# Fitting a minibinder to a bacterial rhodanese-like domain

A phenylalanine stands out from a loop of this bacterial rhodanese-like domain-containing protein, offering an aromatic ring for a partner to pack against. Around it lie small hydrophobic patches and a rim of polar and charged residues. Our binder is a helical miniprotein of 93 residues. Every structure here is computed, and every verdict on binding is drawn from those structures rather than from measurement.

Target sequence: MRTLAAVAMLTVVVSSAGARADAVKNAEPQSIQPAELAKFLRSPKNKKPLLIQVGFRVLYEQAHIPGSEYIGPASEDEALGRLRARVKALPRSTFIVLYCGCCPWSKCPNVKPAYAALRALGFKNVKVLRLADNFGADWVDKGYPVAKGR

Starting binder: FKKLFKEIMKLAKKAGLSSLEDLEQILKSMKKGKLSPEQLVLLIIYILSQSPEAKELIKELKKFNKKEMKEIYKFFKKELKKEIEKEKEELKQ

Predicted structure:
């Protein structure tokens, strides 16, 4: 009983727990395709998400999703602090969409730290805008709504 | 690289990268190691894409290999620091 069952149970539990913990920490952020977000924003039935740009201000100034708030480069502690302050009082069910702009979403240095920070605060419905190339190609050139300026 | 930097800055300013604050934001990320050579080149290409005049420069930048990206990164960091300091001195007057 004892040694065989204990070894198998211990091995499975440790391996499964370790793998799940690593998968959660290393899991790709939940994401939303540009077309899907654009469709979501067009529908008056949908409650508007909190749209946050976490990259360089010049990118926001050149083009951003209307209603987006600028937080700044979230790889920096100052911007992460602003992000945490912005969402502090919000229900943890709030739908939040993060985007950067210059680059494929996976190559942006700012989006993953922002996502991780919001997940650590307990936000359950956080998604990264899945820019295959950049905001210009995947949003602006697709004809989706755009605002400019600071 | 000096001629290339001047052309990048000239066209980037036309594309909207003109404020001291925005330049300092980029330099800060470079100095803290938060922006890799590849990420800098992609950022430059994207900023320039707002200017049709930059089309040929963008083609050239897209051809950079890993070594060239590292070299332009070091050069850009140094020259951007100088440009920012120059503009700060002019504002003091």
């Amino acid at each position: 009983m004892r040694t065989l069952a204990a070894v198998a149970m211990l091995t499975v539990v440790v391996s499964s727990a370790g793998a799940r913990a690593d998968a959660v920490k290393n899991a790709e952020p939940q994401s939303i395709q540009p077309a899907e977000l654009a469709k979501f924003l067009r529908s008056p039935k949908n409650k508007k998400p909190l749209l946050i740009q976490v990259g360089f201000r010049v990118l926001y100034e050149q083009a951003h999703i209307p209603g987006s708030e600028y937080i700044g480069p979230a790889s920096e502690d100052e911007a992460l602090g602003r992000l945490r302050a912005r969402v502090k009082a919000l229900p943890r069910s709030t739908f939040i969409v993060l985007y950067c702009g210059c680059c494929p979403w996976s190559k942006c240095p700012n989006v993953k730290p922002a996502y991780a920070a919001l997940r650590a605060l307990g936000f359950k419905n956080v998604k990264v805008l899945r820019l295959a190339d950049n905001f210009g190609a995947d949003w602006v050139d697709k004809g989706y709504p755009v605002a400019k300026g600071r | 690289f000096k001629k290339l930097f001047k052309e990048i800055m000239k066209l980037a300013k036309k594309a909207g990268l003109s404020s001291l604050e925005d330049l300092e934001q980029i330099l800060k990320s470079m100095k803290k190691g938060k922006l890799s050579p590849e990420q800098l080149v992609l950022l430059i290409i994207y900023i320039l894409s707002q200017s049709p005049e930059a089309k040929e420069l963008i083609k050239e930048l897209k051809k950079f290999n890993k070594k060239e990206m590292k070299e332009i990164y070091k050069f850009f960091k140094k020259e951007l620091k100088k440009e920012i300091e120059k503009e700060k001195e002019e504002l003091k007057q």

The binder's second and third helices meet at that ring, target F56. The second also reaches target P73 and E76, while the third runs from target K107 past C102 and C103 to V58, L59 and Q62. Mutations always refer to the binder, and each mutant is built on and compared with the best design so far, initially the starting sequence.

## The third helix and the connecting loops

The L35F + Y46F mutant is predicted to bind the target much more loosely. In the loop before the third helix, F35 rests on target F56 just as leucine does. On the helix, F46 keeps tyrosine's packing against target L59, N134, F135 and G136, but loses C102 and, having no hydroxyl, the hydrogen bond to the G136 backbone. Position 46 may need a polar tip, although L35F could share the blame.

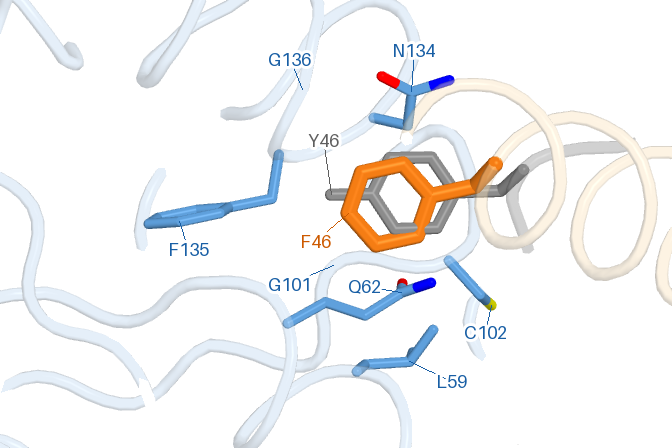
Y46F beside target L59, C102, F135 and G136, with the old side chain in gray, the new one in orange and target residues in blue. The close-ups each come from a single predicted structure, whose polar contacts are dashed; the text counts only contacts that most of the models share.

Grafting L35F + Q39I onto the starting design loosens its predicted grip. F35 again sits on target F56. Q39, early in the third helix, hydrogen-bonds to the backbone of target K107 and packs against P109, whereas isoleucine simply leans on C103 and K107. Binder S29 also loses its hydrogen bond to target E76. Greasy contact may be a poor exchange for these polar links.

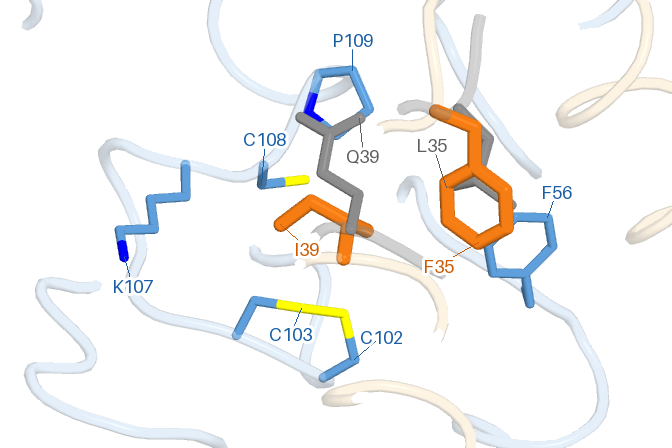
Q39I and L35F near target F56, C103, K107 and P109.

In predicted binding, the G16L + L42N mutant is severely impaired. L16, in the loop after the first helix, packs on target V58, which glycine only grazes. On the third helix, however, the polar N42 gives up leucine's hold on target C103. Binder A15 and Y46 also lose their hydrogen bonds to target Q62 and G136, suggesting a disturbance that spreads beyond either mutation.

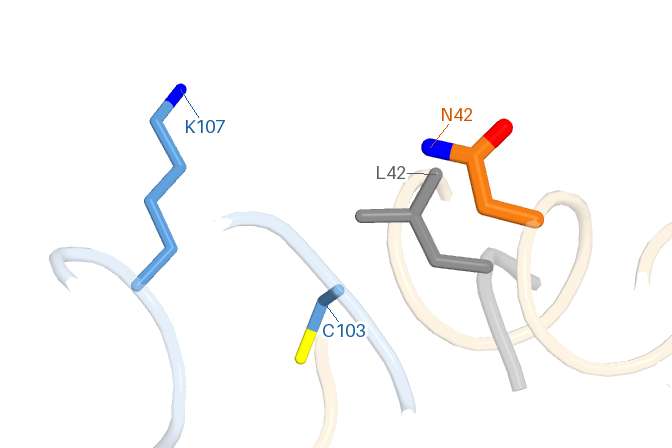
L42N near target C103 and K107.

Our model suggests that E38Y + I47Q greatly hinders recognition of the target. The pair removes a salt bridge to target K107 at one end of the third helix and a hydrophobic side chain against target V58 at the other. No reliable bound arrangement emerges, so we cannot say what the new residues touch.

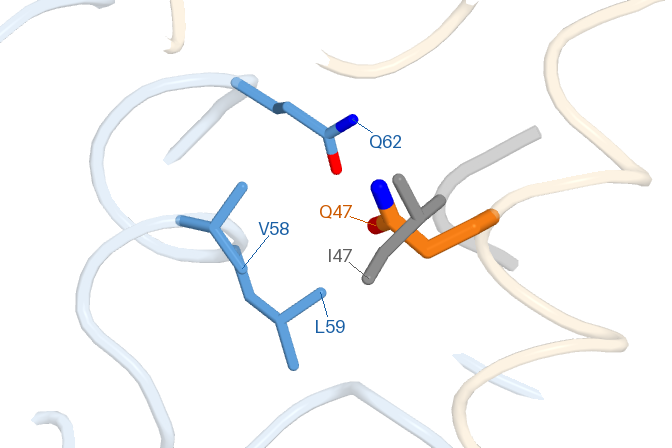
I47Q near target V58, L59 and Q62.

## The second helix and its surroundings

For K28R + K34A, the prediction is essentially no change in binding. R28, on the second helix, moves lysine's salt bridge from target E78 to E76. In the following loop, A34 only brushes target S75, where lysine packs. Binder S29's hydrogen bond to target E76 and binder Q39's contact with target P109 disappear too, so this edge seems to tolerate some rearrangement. The starting design stays.

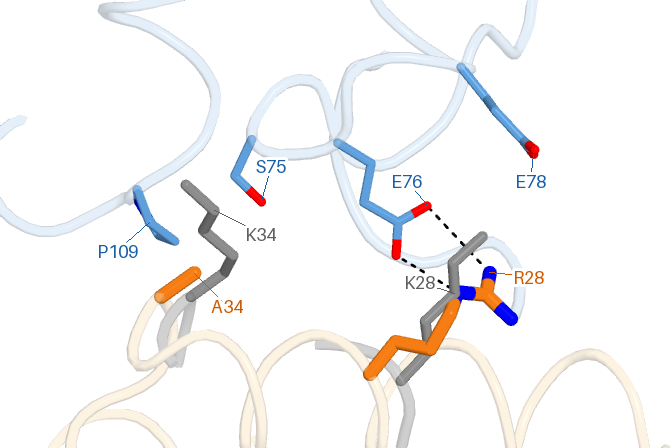
K34A and K28R near target S75, E76, E78 and P109.

With L17E + E21A in place, predicted binding is far weaker than for the starting design. The loop residue L17 packs on target V58, and E21 on the second helix pairs with target R150; neither replacement keeps a steady contact. Binder I47 also leaves V58, and binder A15 and Y46 lose their hydrogen bonds. A charge introduced beside a hydrophobic patch may unsettle this whole corner.

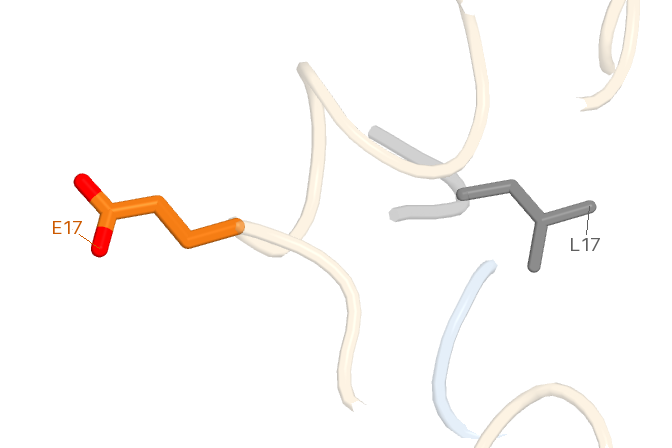
L17E, with the old binder laid onto the new pose and no target residue close enough to draw.

The E21W + I47E mutant is expected to bind much more loosely. Tryptophan cannot make glutamate's salt bridge to target R150, and position 47 now carries a charge where isoleucine meets target V58. Again the model cannot place the binder with confidence. Both mutants with a polar residue at 47 behave this way, which points to that position without isolating it.

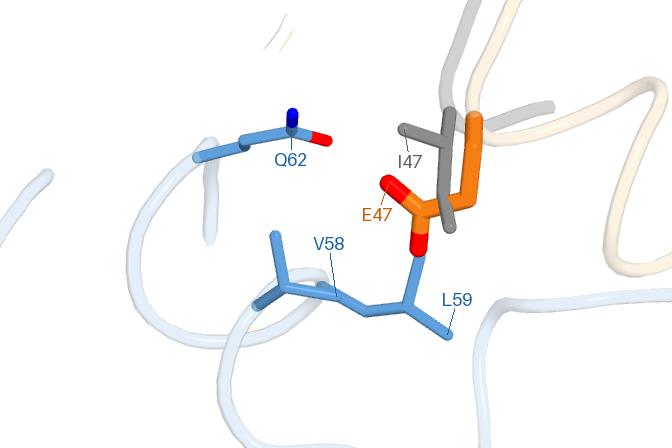
I47E near target V58, L59 and Q62.

Introducing K28S + K34E weakens the modelled grip on the target. S28 trades the salt bridge with target E78 for a hydrogen bond to E76, while E34 still packs on target S75. The contacts change little, but the binder loses two positive charges and gains a negative one beside an acidic patch, a plausible source of the penalty.

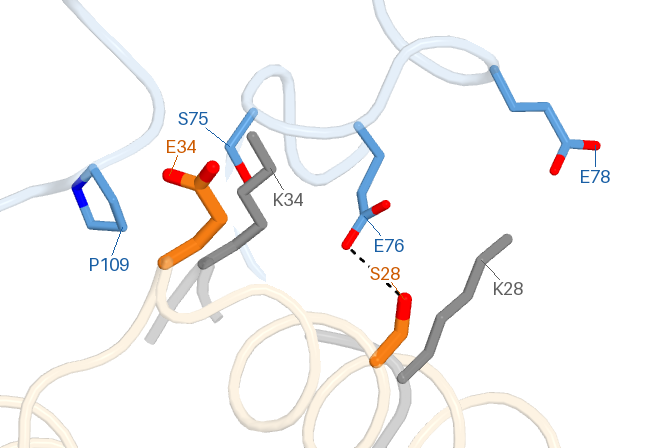
K34E and K28S near target S75, E76 and E78.

The Q25V + K32R mutant has impaired predicted binding. On the second helix, V25 keeps glutamine's packing on target F56 and P73 but cannot hydrogen-bond to Y70 or the R57 backbone. R32 preserves the salt bridge to target E76, while binder E21 loses its own to target R150. Shedding polar contacts with nothing in return may explain the decline.

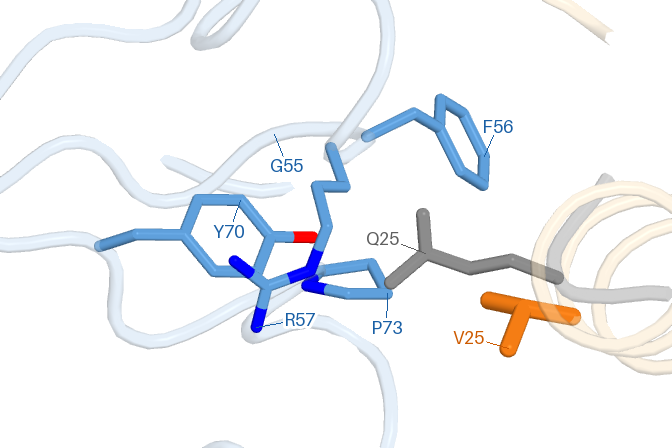
Q25V near target F56, R57, Y70 and P73.

Our model suggests that Q25N + S29M enhances recognition of the target. The shorter N25 also gives up the bonds to target Y70 and R57 while packing on F56 and P73, but now binder D22 settles against F56 and R57 and takes over the bond to the R57 backbone. One turn along, M29 replaces serine's hydrogen bond to target E76 with broad packing across F56, P73, E76 and P109. This fuller fit seems to outweigh the loss of the salt bridges from binder E21 and K28. The pair is carried forward as the best design so far.

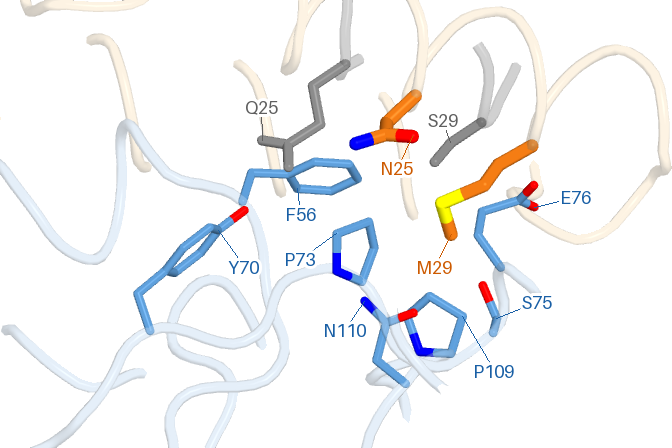
Q25N and S29M near target F56, Y70, P73, E76 and P109.

## Along the target face from K107 to Q62

Next comes E38D + I47V, with no real effect on predicted binding. The shorter D38 hardly reaches target K107, so that salt bridge appears dispensable. V47, hydrophobic and branched close to the backbone like isoleucine, keeps both the packing on target V58 and the backbone hydrogen bond to Q62. Neither mutation is kept.

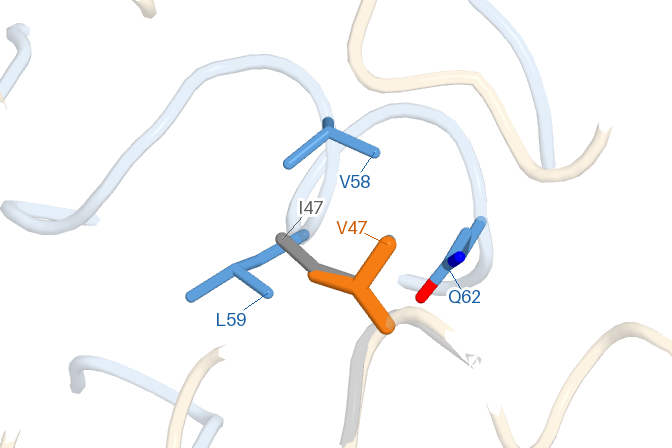
I47V near target V58, L59 and Q62.

With L17Y + Q39V in place, computed binding is weaker than for the best design so far. Y17 extends leucine's contact with target V58 to E61 and Q62. V39 packs on target K107 but loses P109 and the hydrogen bond to the K107 backbone. Both hydrophobic replacements of Q39 forfeit that bond and appear in weaker mutants, so it probably matters.

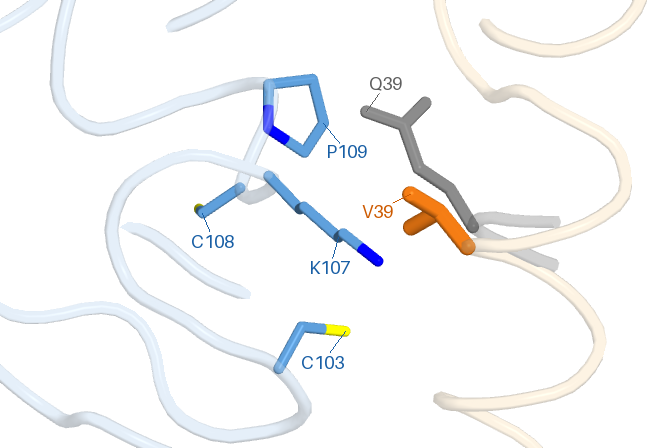
Q39V near target C103, K107 and P109.

The K28M + I47P mutant is predicted to bind far more loosely. M28 lies against target E76, as lysine now does. P47 retains the contacts with target V58 and Q62 and even adds L59, but binder L43, a turn earlier, comes away from target L59 and C102. Proline lacks the amide hydrogen that a helix relies on and may distort this stretch.

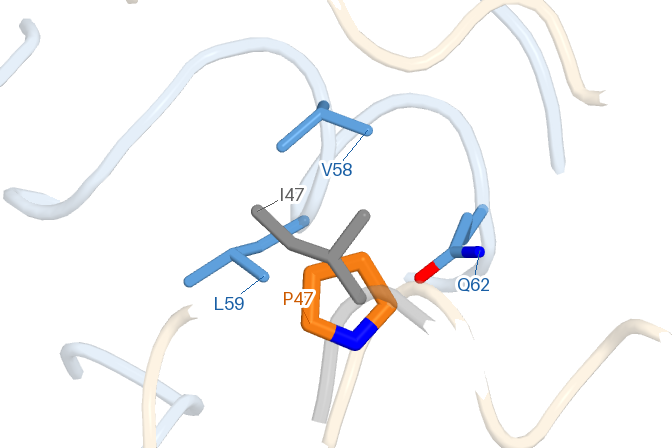
I47P near target V58, L59 and Q62.

Adding Y46R + Q50Y improves the predicted grip. R46 keeps tyrosine's packing on target L59, C102 and N134, but leaves G136 and hydrogen-bonds to Q62 instead. Just past the helix, Y50 vacates glutamine's place on target Q62 and packs on V140. Arginine offers a long aliphatic stem and the polar tip that phenylalanine lacks, and the two mutations may cooperate, though neither is tested alone. Binder K34 also gains a salt bridge to target E76, while binder L17 and N25 slip off target V58 and F56, respectively. This becomes the best design so far.

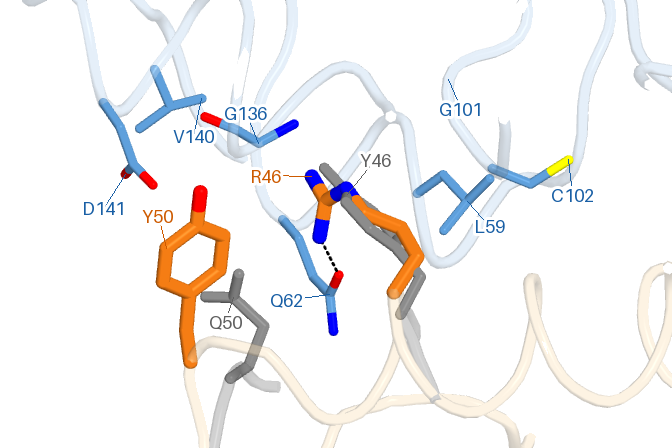
Y46R and Q50Y near target L59, Q62, C102, G136 and V140.

## Around target R57 and V58

The D22E + N25Q mutant is impaired in predicted binding. On the second helix, E22 keeps aspartate's hydrogen bonds to the backbone of target R57 and V58, but its packing shifts from F56 to V58. Q25 touches target P73 without recovering its original hydrogen bonds. Binder E21 loses a salt bridge to target R57, and binder M29 loses target P109. Lengthening both side chains may spoil a close fit.

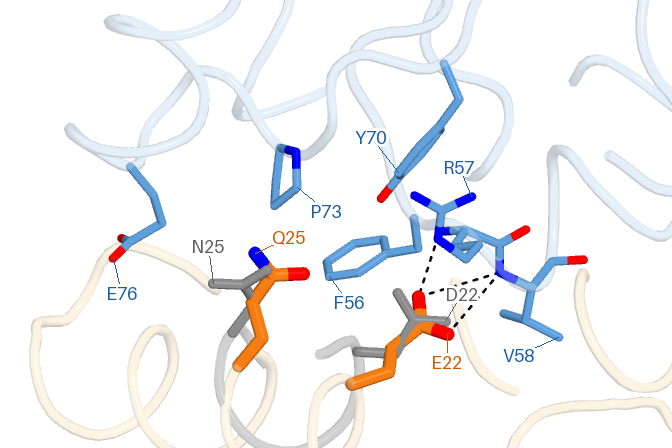
D22E and N25Q near target F56, R57, V58 and P73.

Our model suggests that G16A + I47L strongly hinders recognition. A16 makes no lasting contact, and L47 keeps isoleucine's contacts with target V58 and Q62, so the mutated residues' own contacts explain little. Nearby, binder L43 loses target L59, and binder A15 loses its backbone hydrogen bond to target Q62, as it does in the other G16 mutant. Glycine may permit a turn that other residues strain, or leucine's different branching may shift the third helix.

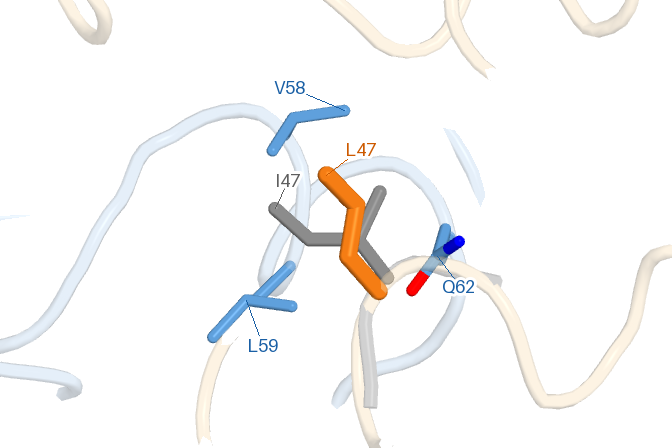
I47L near target V58, L59 and Q62.

## The whole interface

The best design overall carries Q25N + S29M + Y46R + Q50Y. It is predicted to bind better than the starting design, with a confidently modelled interface.

Final binder: FKKLFKEIMKLAKKAGLSSLEDLENILKMMKKGKLSPEQLVLLIIRILSYSPEAKELIKELKKFNKKEMKEIYKFFKKELKKEIEKEKEELKQ

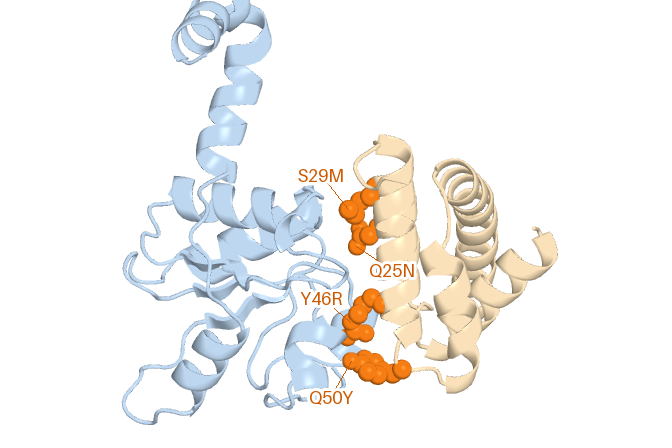
The final complex, with the target in pale blue, the binder in pale orange and the side chains that differ from the start as orange spheres.

Because the mutations come in pairs, preferences at single positions remain inferences. The predictions favor a hydrophobic core, with binder I26, M29 and L43 on target F56, and binder L42 and L43 on target C103 and C102, respectively. Short polar residues at binder 22 and 25 accompany it, with D22 bonding to the target's R57 and V58 backbone. Along the third helix, the predictions favor glutamine at 39 for the target K107 backbone, a long side chain with a polar tip at 46, and isoleucine or valine at 47 against target V58. R46 paired with Y50 links target Q62 and V140.

The rim is more forgiving, though positive charge appears to suit the area around target E76. The predictions argue against adding negative charge there, putting polar residues at binder 17, 42 or 47, placing proline in the third helix, or replacing binder G16.